# Shaping a minibinder for an ArsR family regulator

The target, a bacterial ArsR family transcriptional regulator: MNDICSTNCKTAQLIAANRKKISRYKNFSKAVVFYKLLGNQTRQKILLILIKSELCVCDIAESINLSVPATSQQLKMLKQAGILVQRNTGKMVYYSFANLEVEGVITSLLSNIIEKI

The starting design, a 78-residue minibinder: SLSQEEIEKALKSVFSSATARILEALKNGDVDEAIRIAREGLDGLDFIAESFPLDPANRKRQKSFSGSLEWLIRFLES

A model of the two together, with the target as the first chain:
Amino acid sequence: MNDICSTNCKTAQLIAANRKKISRYKNFSKAVVFYKLLGNQTRQKILLILIKSELCVCDIAESINLSVPATSQQLKMLKQAGILVQRNTGKMVYYSFANLEVEGVITSLLSNIIEKI
Amino acid sequence: SLSQEEIEKALKSVFSSATARILEALKNGDVDEAIRIAREGLDGLDFIAESFPLDPANRKRQKSFSGSLEWLIRFLES
């Protein structure tokens, strides 16, 4: 077992302070889930092409150069998070932002993450 | 007195500043701070709407930005 930390560190006060700092925050899991949703390149591309648009799964897959099953998996994750909704029309499955409010905030958050050329 | 173009820029500035700061708070795991910033943004949007006459486009813009921040608050509180 490798021990990368000295047992004689003068860290007791620092550790207590850091633990107090951590304890001032709650809902770490919610923040991590939200950040991970937007920190994935494939999901960023999906959200970008859906801005002001509604697209079927096949057109989304073609646009982002992924298989339909892989694309569908990503779309289901975004739907489960409440960001997207699906609409079935006959044999076609379409996706869009859940509403204008979700679209508005996601668009603004993405502009702070990805660079427009 | 502000022009409608200046009011538009003010609304956009409040919203974009709020979302940038919210993203930073979420990167630090601080959901309570993210909610606080979103509420500050709502207050700023309301202040602009109460202080200046908004044309229909700016009224729609203000309501859309407010709805976006309200949705984010509900998402973070759920």

The target site is mostly helical. One stretch supplies K30, A31 and the aromatic pair F34 and Y35, while another runs from L100 to I113, mixing greasy side chains such as V105 and L109 with polar ones such as E101, S108 and N112. A81, G82 and I83 complete the surface.

All structures and outcomes here are computed rather than measured, with each effect judged by comparing modelled interfaces. Each step makes one or more replacements in the incumbent, the best binder design so far.

## 1. F to V at position 15

Replacing F with V in the binder's first helix leaves predicted binding about the same. An aromatic ring gives way to a small branched side chain, but neither design can be placed reliably on the target, so there are no contacts to compare. The starting design remains the incumbent.

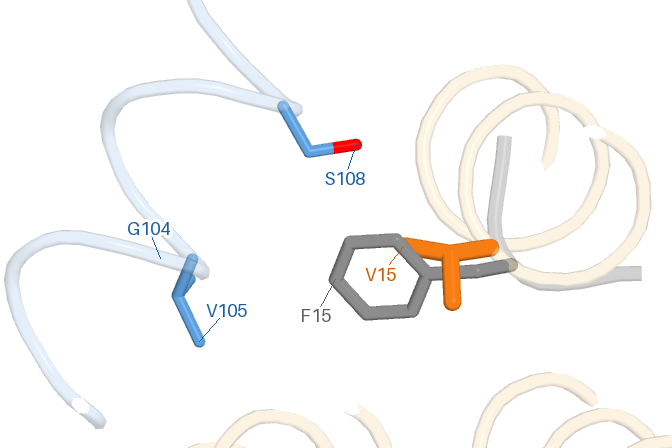
F (gray) to V (orange) at binder position 15, with target G104, V105 and S108 in blue. Throughout, dashed lines are the polar contacts of just the one model drawn; only those that persist from model to model count as bonds in the text.

## 2. G to E at position 29, L to Y at position 76

Together, these replacements make a poorer predicted binder. One puts a charge in a loop and the other a ring on the third helix. With the binding arrangement still uncertain, contacts cannot explain the loss, and neither is kept.

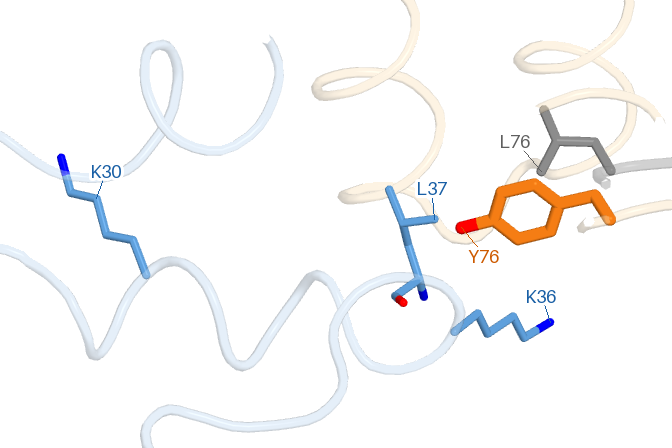
L to Y at binder position 76, with target K30, K36 and L37.

## 3. S to A at position 68

Changing S to A on the third helix brings a predicted loss. The side chain sheds its hydroxyl, but neither design has a trustworthy placement to show why that matters. The starting design stays.

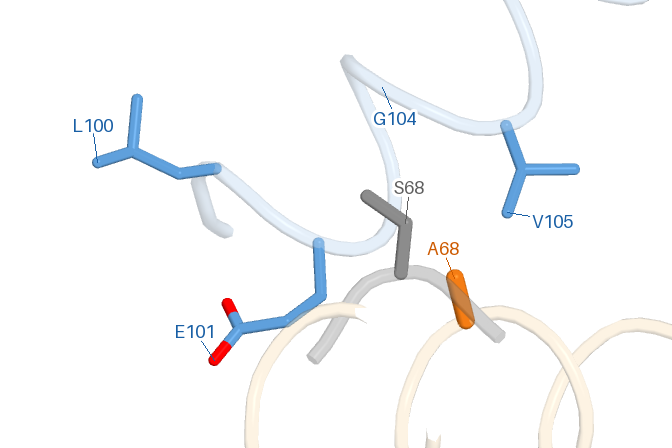
S to A at binder position 68, with target L100, E101, G104 and V105.

## 4. F to W at position 75

With W in place of F, the design is predicted to bind far better, and it now takes a well-defined position on the target. Binder W75, on the third helix, rests against target K30 and F34. Its backbone hydrogen bonds to target K30, and it forms another hydrogen bond with the backbone of target A81.

Tryptophan offers a broader ring than phenylalanine and an NH that can donate a hydrogen bond. That combination plausibly anchors the helix where a greasy surface meets accessible backbone. This design becomes the incumbent.

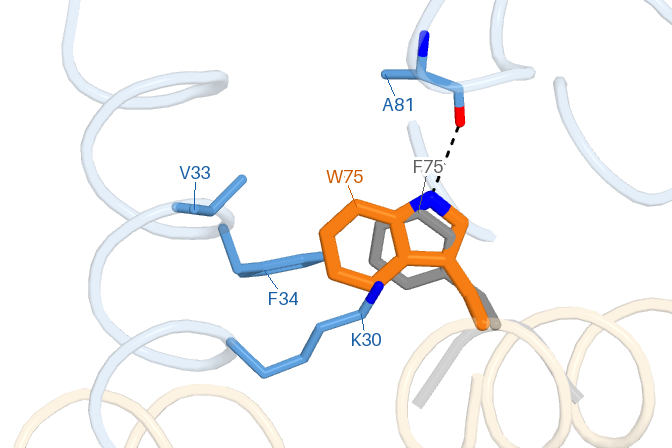
F to W at binder position 75, with target K30, V33, F34 and A81.

## 5. L to G at position 72

Going from L to G causes a large predicted loss. Binder L72 lies against target F34 and V105, bridging the site's two main stretches, whereas the variant has no dependable placement. Glycine removes that hydrophobic bridge and may also loosen the third helix. L72 stays.

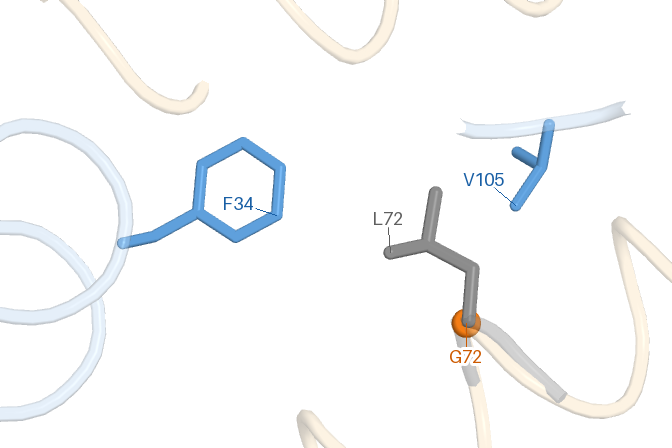
L to G at binder position 72, with the variant laid onto the earlier design's pose beside target F34 and V105.

## 6. G to L at position 29

This loop replacement makes no real difference to predicted binding. Binder G29 only grazes target A31, while L29 reaches target F28. Meanwhile, target F34 gains contact with binder L23 and loses it with binder L72. The contacts seem to be reshuffled without net benefit, and the incumbent stands.

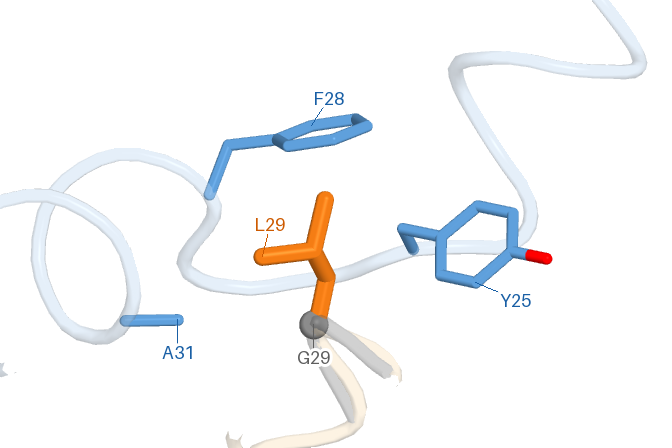
G to L at binder position 29, with target Y25, F28 and A31.

## 7. L to Y at position 23, G to H at position 67

The pair yields a far poorer predicted binder. In the incumbent, L23 nestles among target Y35, N112 and I113, and binder G67 brushes target E101. The variant no longer settles convincingly on the target. Tyrosine may be too bulky for the leucine's space, but the histidine could also be responsible. Both are discarded.

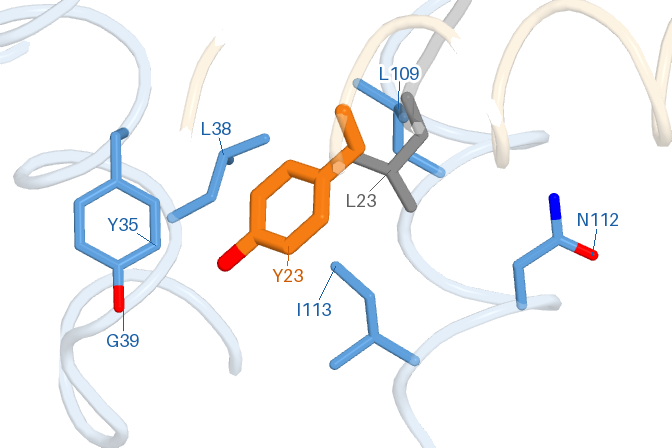
L to Y at binder position 23, with target Y35, L38, L109, N112 and I113.

## 8. S to G at position 68

Trimming S to G gives a large predicted gain. Binder S68 presses against target E101 and V105 and hydrogen bonds to the E101 backbone, while G68 only skims those residues. Packing also falls away between binder V31 and target A31, and between binder L72 and target V105.

Lost contacts do not by themselves explain a gain. One reading, consistent with alanine's loss in step 3, is that even a small side chain here keeps the third helix from seating comfortably. G68 joins W75 in the new incumbent.

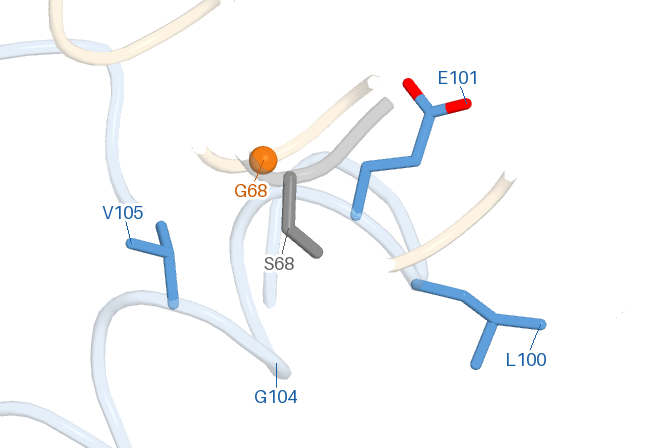
S to G at binder position 68, with target L100, E101, G104 and V105.

## 9. W to M at position 71

The design with M is predicted to bind far worse. Binder W71 spreads across a hydrophobic patch formed by target F34, I83, V102, V105 and I106, and without it the binder's placement becomes uncertain. Methionine is greasy too, but its slim, flexible chain probably cannot fill the space of a broad, rigid ring. W71 is retained.

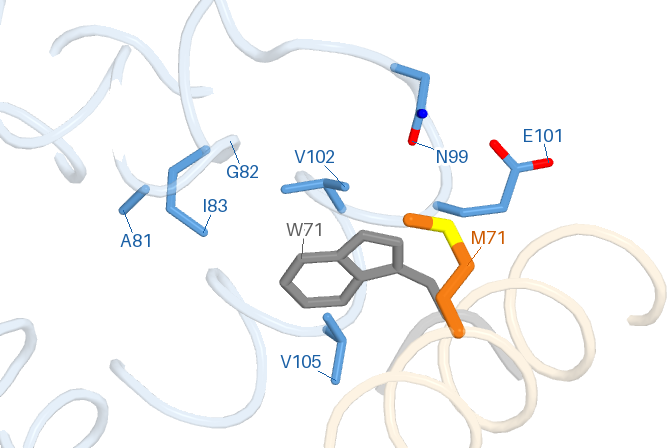
W to M at binder position 71, with target A81, I83, V102 and V105.

## 10. S to N at position 78

Predicted binding is essentially unchanged by this replacement at the binder's last residue. S78 hydrogen bonds to target K30, whereas N78 makes only glancing contact with it. A bond at a mobile chain end, competing with water, may be worth little. The incumbent keeps S78.

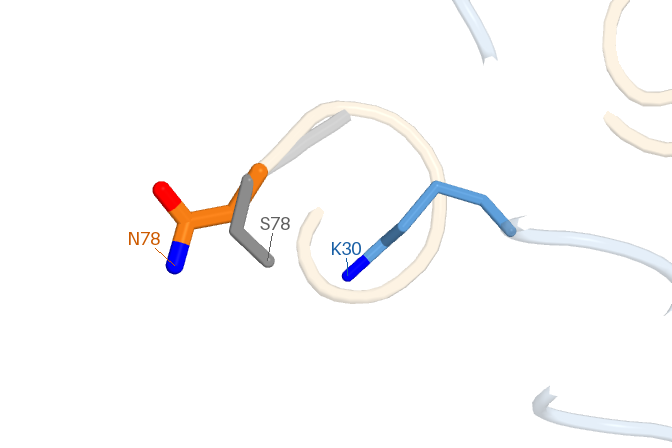
S to N at binder position 78, with target K30.

## 11. L to M at position 23, L to E at position 76

A large predicted loss follows these two replacements. Binder M23 keeps the leucine's contacts with target Y35, L109 and I113 and trades N112 for L38. Binder L76 lightly touches target K30 and A31, while E76 instead makes a hydrogen bond from its backbone to target N27.

Elsewhere, binder L26 comes away from target A31 and Y35, and binder V31 moves against target A31. Disturbed packing along the first helix could explain the loss, as could the new charge, but the two cannot be separated. Neither replacement is kept.

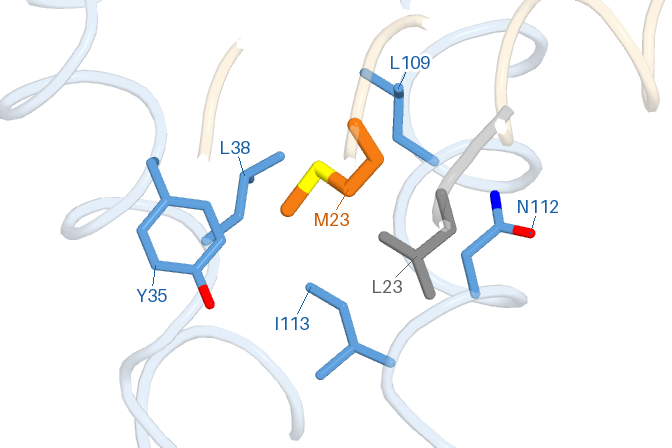
L to M at binder position 23, with target Y35, L38, L109, N112 and I113.

## 12. F to Y at position 52, G to S at position 68

This variant is a far poorer predicted binder. Binder position 52, in a loop, has no consistent target contact with either ring. S68 recovers its hydrogen bond to the target E101 backbone, and the packing lost in step 8 returns. However, binder W71 loses target F34 and I106, and binder L26 loses target Y35.

Since step 8 isolates position 68, serine is the likelier cause, though Y52 may contribute. Serine's local contacts appear to come at the expense of more valuable hydrophobic packing. The incumbent is unchanged.

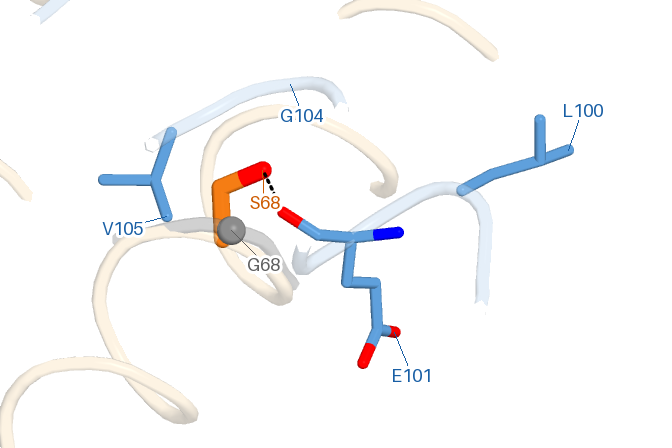
G to S at binder position 68, with target L100, E101, G104 and V105.

## 13. A to D at position 20, L to M at position 76

With both replacements, the design is predicted to bind far worse. Binder A20 hardly reaches target N112, while D20 lies against it and forms a hydrogen bond. Binder M76 keeps only a faint contact with target K30. Binder L72 gains target V105 and L109, and binder V31 gains target A31, but binder L26 again loses target Y35.

The added contacts do not account for the result. Partly burying an aspartate may cost more than its hydrogen bond repays, or methionine may fit position 76 poorly. Both are dropped.

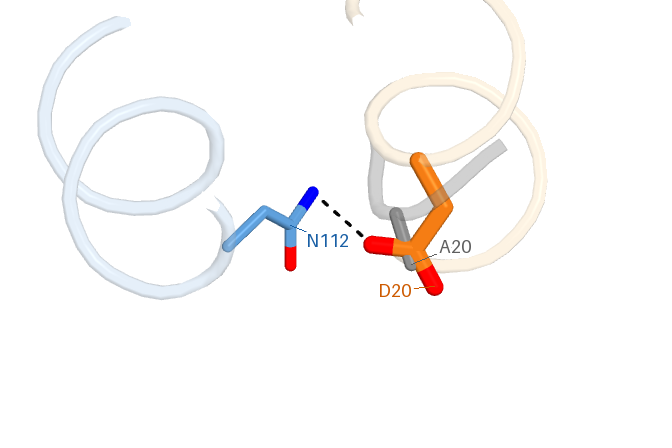
A to D at binder position 20, with target N112.

## 14. E to I at position 24, V to T at position 31

The result is a better predicted binder. Binder position 24 has no lasting target contact before or after. On the second helix, binder V31 just brushes target A31, whereas T31 hydrogen bonds to its backbone. Binder W75 also picks up target L37.

Threonine keeps valine's branched shape while adding a hydroxyl, so it can bond without needing more room. That is a plausible explanation, but an indirect effect of I24 cannot be excluded. Both pass into the new incumbent.

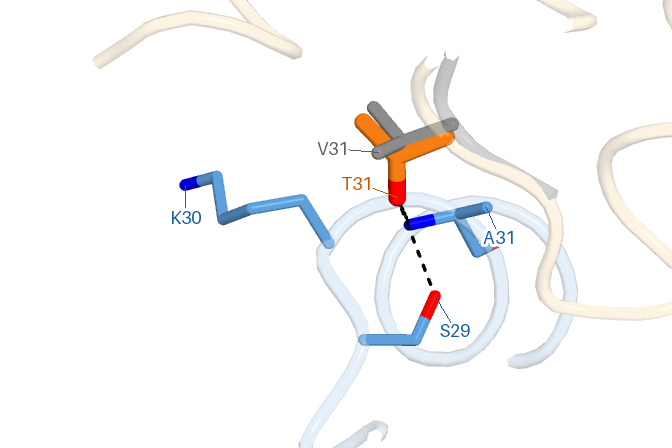
V to T at binder position 31, with target S29, K30 and A31.

## 15. K to E at position 60, L to V at position 72

Predicted binding holds about level with this pair. Binder position 60 makes no regular target contact with either charge. Binder L72 leans on target F34, while V72 leans on target V105. Set beside the glycine in step 5, this suggests that position 72 needs a hydrophobic side chain but allows some variation in size. Neither replacement is carried forward.

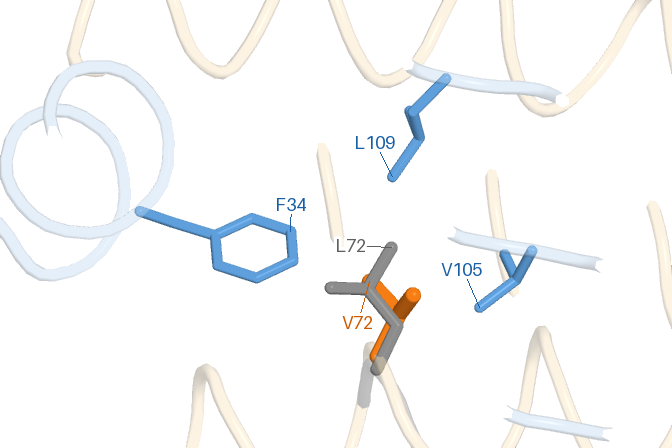
L to V at binder position 72, with target F34, V105 and L109.

## 16. K to F at position 63

Exchanging K for F brings neither a clear predicted gain nor a loss. Both side chains only graze target E101, so this part of the third helix probably lies too far out for a ring to find a hydrophobic partner. The incumbent keeps K63.

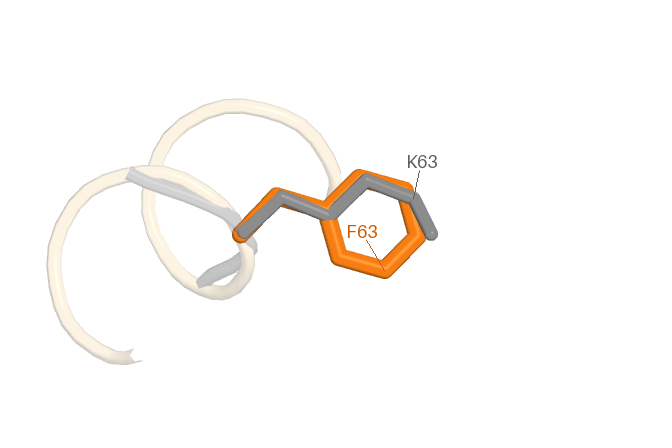
K to F at binder position 63, with no target residue near enough to be drawn.

## What this target wants from a binder

The best design overall comes from step 14 and is a far better predicted binder than the start, with a confidently modelled interface. It carries E to I at position 24, V to T at position 31, S to G at position 68 and F to W at position 75.

Its sequence: SLSQEEIEKALKSVFSSATARILIALKNGDTDEAIRIAREGLDGLDFIAESFPLDPANRKRQKSFSGGLEWLIRWLES

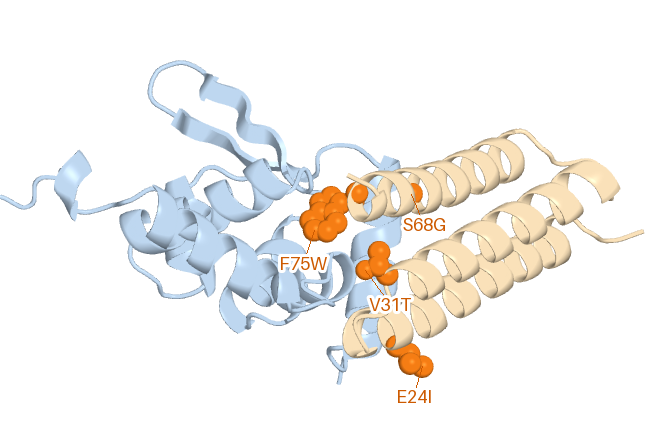
The whole final complex, with the target in pale blue, the binder in pale orange and the side chains that differ from the start as orange spheres.

The predictions favor two tryptophans on the binder's third helix. W71 covers the patch around target F34, I83 and V105, while W75 lies along target K30, V33, F34 and L37 and hydrogen bonds to the target A81 backbone. Beside them, the models prefer a hydrophobic side chain at binder position 72 and glycine at 68, apparently to let W71 seat fully.

On the binder's first helix, F15, I22, L23 and L26 form a greasy face against target residues including Y35, V105 and L109, and binder T19 hydrogen bonds to target S108. A small hydroxyl side chain at binder position 31 also looks favorable, though it is tested only alongside I24.

The predictions argue against shrinking binder W71, removing the side chain at 72 or adding one at 68. Leucine is the safer choice at binder positions 23 and 76, although that evidence comes only from paired replacements. Changes at the rim, at binder positions 63 and 78, do little, and an extra hydrogen bond is not expected to help if it disturbs the hydrophobic fit.